# Mutating a minibinder against a bacterial PqqD family protein

The target was a bacterial PqqD family protein.

Target sequence: MNRLESFFTKSEKIAWRLVEEDSVLLNLDTGYYYTLNEVGRFLWESLDGKKKLSAIHKEILDHYDVDPDTAKSDVLELIDNLLKEGLVEIHESPEEGLSSPAAP

Starting binder: MKKKIFKKEDLVLEAYEVDKDIYDIIVKDKKGNILFEDRLYYKRYNEQIVGRFEGFPFNFINISEENKEIIYDLIALFIISIVRQ

Backbone model:
């Protein structure tokens, strides 16, 4: 699984808010909502299509006093859940490299 | 029986627990006009919550874009209060 080397963007159909240390994600296509704790909020805020997930993991380790392997597992689990719920999109290259060199 | 009240700018969100894990919410302006109301269902998941609104898609009543954003802020305050209870 290549997720650590992939790039992620937030879905366009999300209304999201920050409340103190947490965040609330509201899917405007489905009406479902989800909450994230402080570290999950940091991950969510870091999704810009320009950084690899591995780079975001490193930033988490720099910002929070957490066990590196536990944080890695948690990041991967969270991103998988966000993908499953349609809250994020996965890309093979950074946002500026999204043009297709193999156009028909 | 729990009642929660959240205020931001001129708007007030009132939330009433009507059954286990079910709240009715109402947002009113200063004059008492109802701008938004819905029923919220949730369940806990490892100290966080997942839920949905019964009346989705949202039915905002005569709403400016500014007030819509305030309503989203109030909803988020309310949802996080459930996380902490």
């Amino acid at each position: 699984m290549n997720r650590l080397e992939s790039f992620f963007t937030k879905s366009e159909k999300i209304a999201w808010r920050l409340v103190e240390e947490d965040s609330v994600l509201l899917n405007l296509d489905t009406g479902y909502y989800y909450t994230l704790n402080e570290v999950g909020r940091f991950l969510w805020e870091s999704l810009d299509g320009k950084k690899k997930l591995s780079a975001i993991h490193k930033e988490i380790l720099d910002h929070y006093d957490v066990d590196p392997d536990t944080a890695k597992s948690d990041v991967l689990e969270l991103i998988d859940n966000l993908l499953k719920e349609g809250l994020v999109e996965i890309h093979e290259s950074p946002e500026e490299g999204l043009s297709s060199p193999a156009a028909p | 029986m729990k009642k929660k009240i959240f205020k931001k700018e001129d708007l007030v969100l009132e939330a009433y627990e009507v059954d286990k894990d079910i709240y009715d919410i109402i947002v009113k302006d200063k004059k008492g006009n109802i701008l938004f109301e819905d029923r919220l269902y949730y369940k806990r998941y490892n100290e966080q919550i997942v839920g949905r609104f019964e009346g989705f898609p949202f039915n905002f009543i005569n709403i400016s874009e500014e007030n819509k954003e305030i309503i989203y802020d109030l909803i988020a305050l309310f949802i996080i209060s459930i996380v902490r209870q």

Every structure here was predicted, and every verdict on binding was computed from those structures rather than measured.

## Y45K

Y45K was predicted to be neutral. Neither tyrosine nor lysine at this position in the binder's fourth strand kept a steady hold on the target, and the starting design remained the running best.

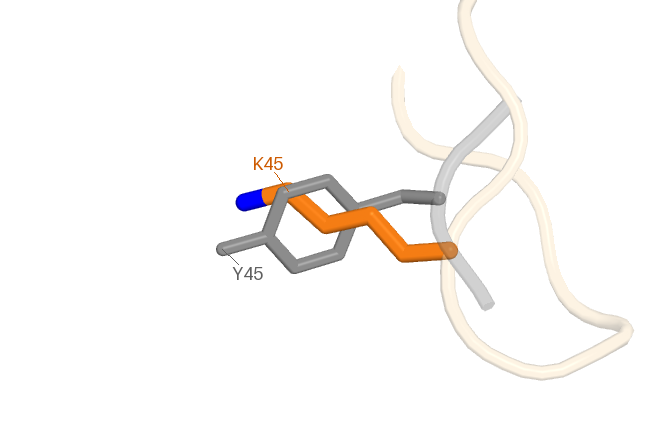
Y45K, with no target residue near enough to draw; close-ups show the old side chain in gray, the new one in orange and target residues in blue. The close-ups each come from a single predicted structure, whose polar contacts are dashed; the text counts only contacts that most of the models share.

## V50H

V50H was computed to be favorable and became the running best. On the binder's fifth strand, which pairs with a target strand, both valine and histidine lay against target Tyr34. The flat, polar imidazole may suit a tyrosine neighbor better.

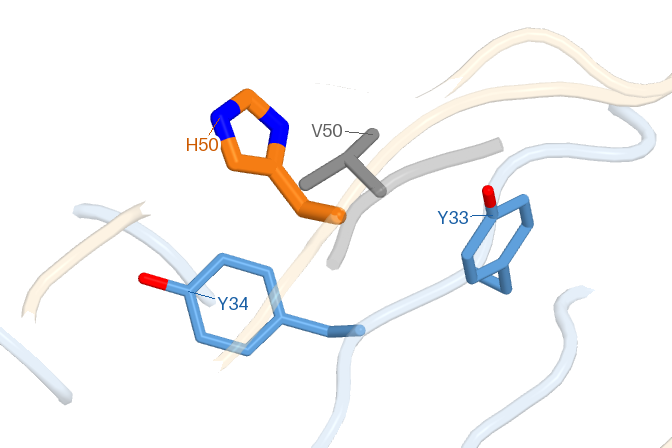
V50H beside target Tyr33 and Tyr34.

## Y41F and F56L

By the model, Y41F with F56L was less likely to bind. Position 41 lost its backbone hydrogen bond to target Tyr33, and Leu56 only grazed the target's Leu28 to Gly31 stretch, which phenylalanine had covered. Binder Ile49 also lost its backbone bonds to target Thr35. Either mutation could have been responsible.

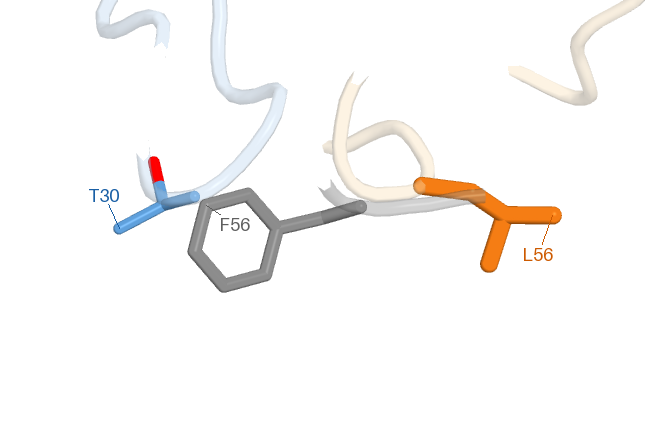
F56L near target Thr30, with the old binder laid onto the new pose.

## Y42L

Y42L was predicted to be strongly deleterious. Leucine in the fourth strand rested against target Tyr33, which tyrosine had only brushed, but binder Gln48 lost contact with target Leu36, and binder Ile80 with target Thr35. Closer local packing may have cost the fit elsewhere.

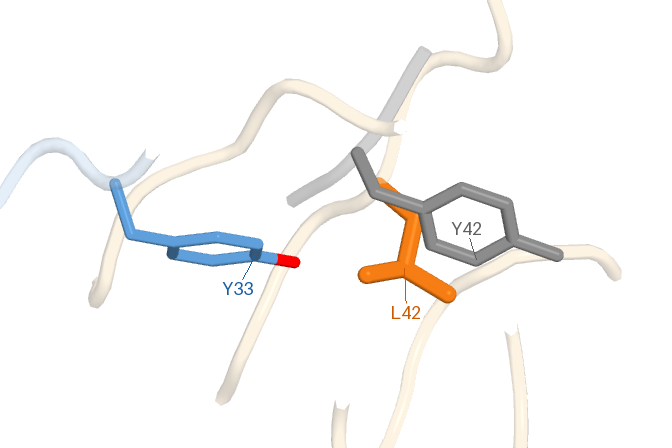
Y42L beside target Tyr33.

## Y45K on the V50H background

Repeated with His50 present, Y45K was computed to be unfavorable. Tyrosine had only skimmed target Glu77, and lysine found no lasting partner. Binder Gln48, Ile49 and Leu77 each lost some packing, suggesting an indirect effect that depended on the background.

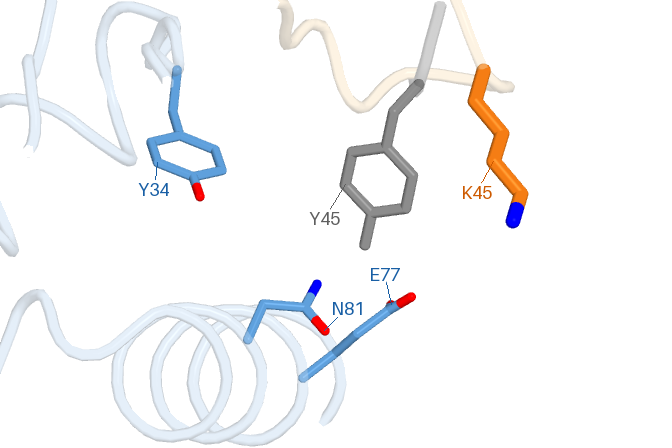
Y45K with target Tyr34, Glu77 and Asn81.

## A76W

A76W made binding far less likely, by the model. Alanine on the binder's second helix had fitted against target Arg17 and Val24, and with tryptophan the binder could not be placed reliably. There was probably no room for an indole ring.

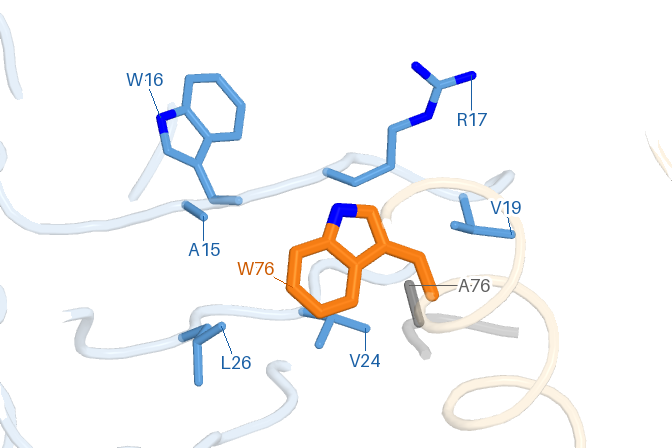
A76W among target residues including Arg17, Val19, Val24 and Leu26.

## R52Y and I79T

Together, R52Y and I79T were predicted to be deleterious. Position 52 still met target Tyr32, and position 79 still met target Val24 and Tyr33, but binder Tyr41, Gln48 and Leu77 lost contacts. Threonine may be too small and polar for that patch, though it was not tested alone.

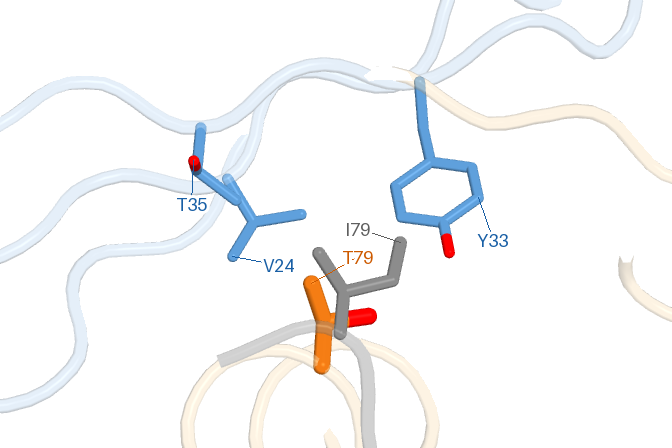
I79T with target Val24, Tyr33 and Thr35.

## Y42M and I49L

The pair Y42M and I49L was computed to be neutral and was not kept. Met42, like tyrosine, only brushed target Tyr33. Leu49 gave up isoleucine's contact with that ring but preserved the backbone bonds to target Thr35, which may matter more.

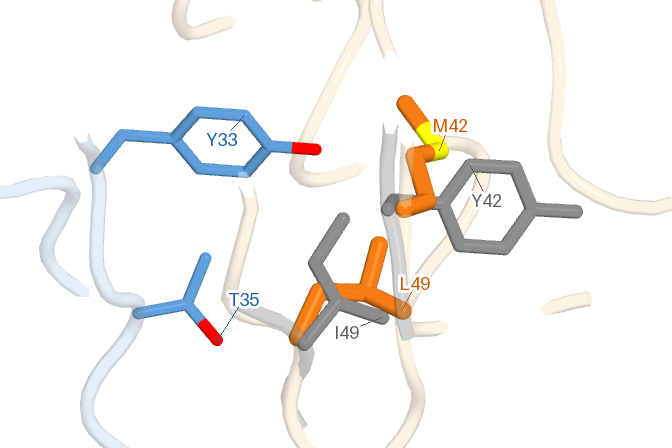
I49L and Y42M near target Tyr33 and Thr35.

## Y41K and Y42L

Combining Y41K with Y42L was computed to be highly unfavorable. Binder Tyr41 had made a backbone hydrogen bond to target Tyr33, but this variant gave no trustworthy complex to inspect. Y42L had already carried a large penalty alone, so the lysine's share was unclear.

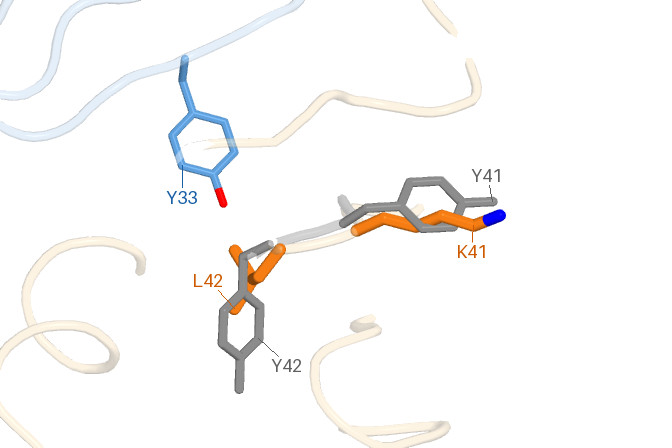
Y41K and Y42L beside target Tyr33.

## F53R

With F53R, the design was much less likely to bind, by the model. Phenylalanine in the fifth strand had lain against target Leu26 and Tyr33 while its backbone bonded to target Gly31. Arginine kept only the Tyr33 contact, and its charge probably suited this hydrophobic surface poorly.

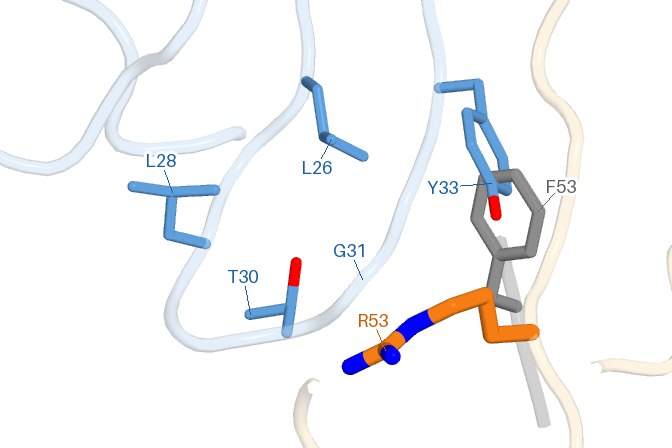
F53R with target Leu26, Leu28, Thr30, Gly31 and Tyr33.

## D73N and L77F

The prediction for D73N with L77F, both in the second helix, was deleterious. Asparagine reduced the salt bridge with target Arg17 to a hydrogen bond, while Phe77 kept leucine's contact with target Val19. The lost charge is a plausible cause, but so is the added bulk.

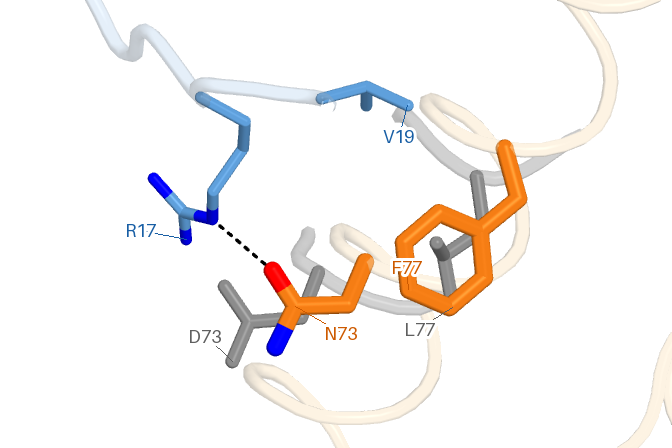
D73N and L77F with target Arg17 and Val19.

## E47G and P57K

E47G with P57K was predicted to be beneficial, and both joined V50H in the running best. Loop position 47 had no steady target contact either way. In the first helix, Lys57 just reached target Leu28 and Asp29, whereas proline had no stable partner. A positive charge near the aspartate or a freer backbone may have helped, but such light contacts did not settle the cause.

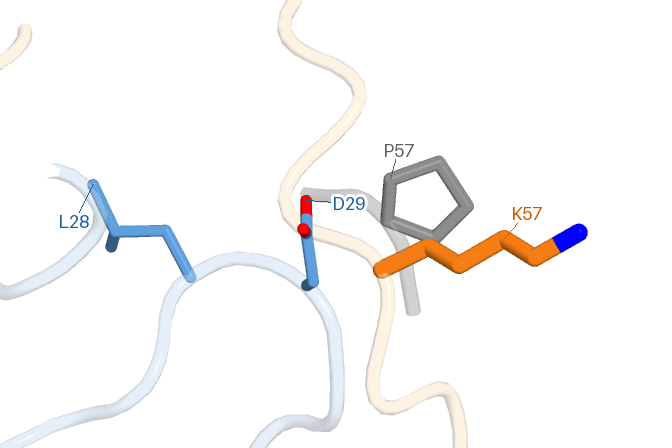
P57K near target Leu28 and Asp29.

## L40Y and L77F

L40Y plus L77F was computed to be very unfavorable. The leucines had touched target Tyr33 and Val19, respectively, and with both replaced no reliable binding arrangement emerged. The larger rings may have crowded the interface.

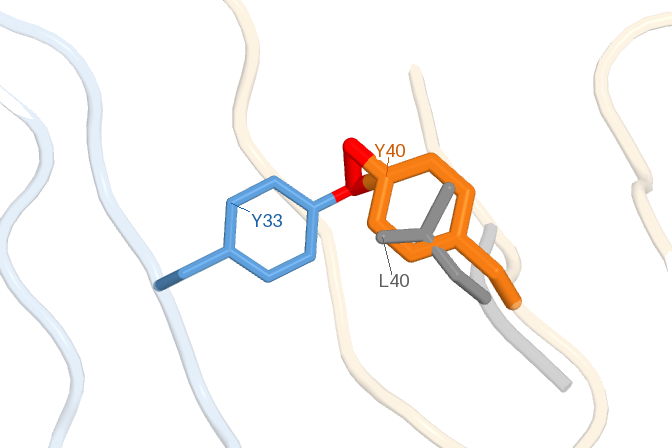
L40Y beside target Tyr33.

## Y16F and F58K

The model rated Y16F with F58K more likely to bind, so both entered the running best. Position 16 stayed out of the interface, and Lys58 gave up phenylalanine's contact with target Leu26. Elsewhere, binder Tyr45 settled against target Tyr34 and hydrogen-bonded to the backbone of target Thr35, while binder Lys57 closed onto target Asp29. The gain therefore looked indirect and could not be assigned to either mutation.

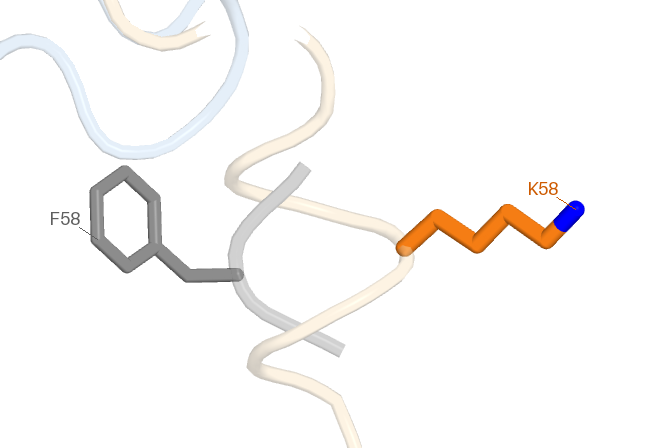
F58K, with the old binder laid onto the new pose and no target residue near enough to draw.

## L40G and Y72E

L40G with Y72E was predicted to be deleterious. Glycine removed the contact with target Tyr33. Glu72 gained a salt bridge to target Arg17 but no longer reached target Leu28. Since binder Glu69 and Asp73 already paired with that arginine, another acid may have added too little to repay the lost packing.

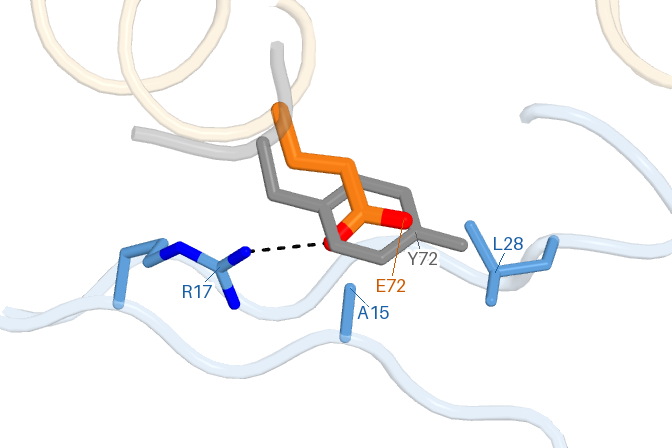
Y72E with target Ala15, Arg17 and Leu28.

## L40F and K57E

Binding was far less likely with L40F and K57E, by the model. Phe40 still met target Tyr33, but Glu57 lost lysine's salt bridge to target Asp29, and binder Tyr41 and Tyr45 lost their hydrogen bonds to the target. Charge repulsion and extra bulk could both have contributed.

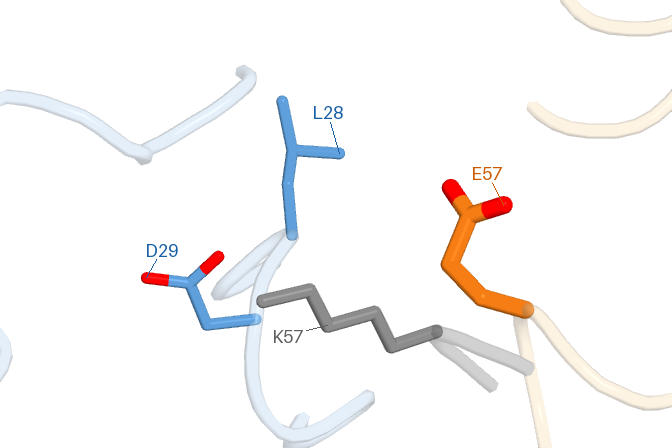
K57E near target Leu28 and Asp29.

## I49V

I49V came out neutral in the prediction, leaving the running best unchanged. Valine traded side-chain contact with target Tyr33 for target Thr35 and kept the backbone bonds. As with leucine earlier, strand pairing seemed to matter more than the exact aliphatic shape.

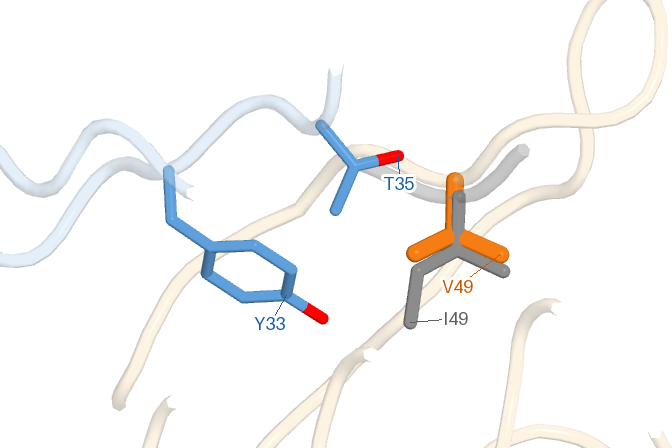
I49V with target Tyr33 and Thr35.

## Q48N and H50I

Q48N with H50I was computed to be strongly unfavorable. Asparagine, a methylene shorter than glutamine, kept its hydrogen bond to target Thr35 but lost those to the target's Asp22 and Leu36 backbone, along with the Asn37 contact. Ile50 still met target Tyr34. Shorter reach probably hurt, though the variant also removed the previously beneficial histidine.

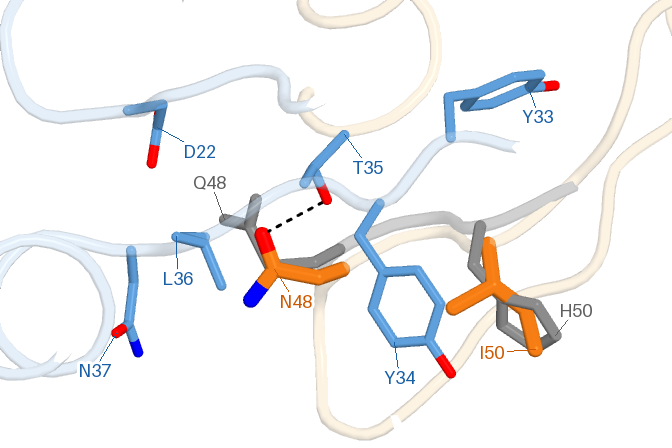
Q48N and H50I with target Asp22 and Tyr33 through Asn37.

## F53T and F56E

F53T with F56E was predicted to be severely deleterious. The phenylalanines had together covered target Leu26, Leu28, Gly31 and Tyr33. Thr53 retained only Tyr33, Glu56 held nothing steadily, and the binder shifted on the target. New contacts along the target strand apparently could not replace that aromatic cover.

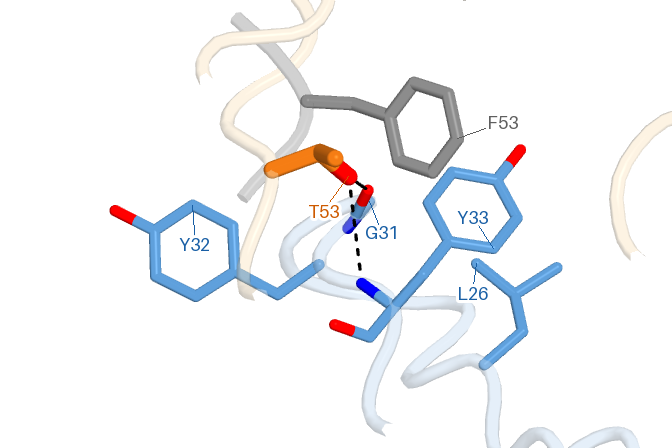
F53T with target Leu26, Gly31, Tyr32 and Tyr33.

## The final design

The overall best carried Y16F, E47G, V50H, P57K and F58K, and by the model it was far more likely to bind than the start.

Final binder: MKKKIFKKEDLVLEAFEVDKDIYDIIVKDKKGNILFEDRLYYKRYNGQIHGRFEGFKKNFINISEENKEIIYDLIALFIISIVRQ

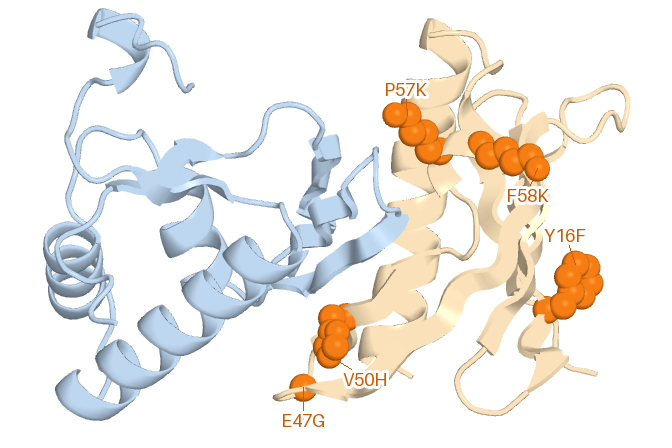
The final complex, with the target pale blue, the binder pale orange and side chains that differ from the start as orange spheres.

## What this target wants from a binder

The predictions favored a binder strand that paired with target Thr35, Tyr33 and Gly31 through the backbones of positions 49, 51 and 53. Position 49 tolerated other aliphatic residues. Beside it, the preferred side chains were a long hydrogen-bonding glutamine at 48 and histidine at 50, the only gain isolated by a single mutation.

Around that strand, the model favored aromatic binder residues at 53, 56 and 72 over target Leu26 and Leu28, a small alanine at 76, and aliphatic residues at 40, 77 and 79. The best design also matched charges: binder Glu69 and Asp73 with target Arg17, binder Lys57 with target Asp29, and binder Arg84 with target Glu20 and Asp22. Many of these preferences came from paired mutations, and positions 69 and 84 were never varied.

The clearest things to avoid, by the predictions, were bulk at binder position 76, arginine at 53, leucine at 42 and, once His50 was present, lysine at 45. Paired mutations also argued against aromatic rings at 40 or 77, a shorter side chain at 48, and acids at 56 or 57.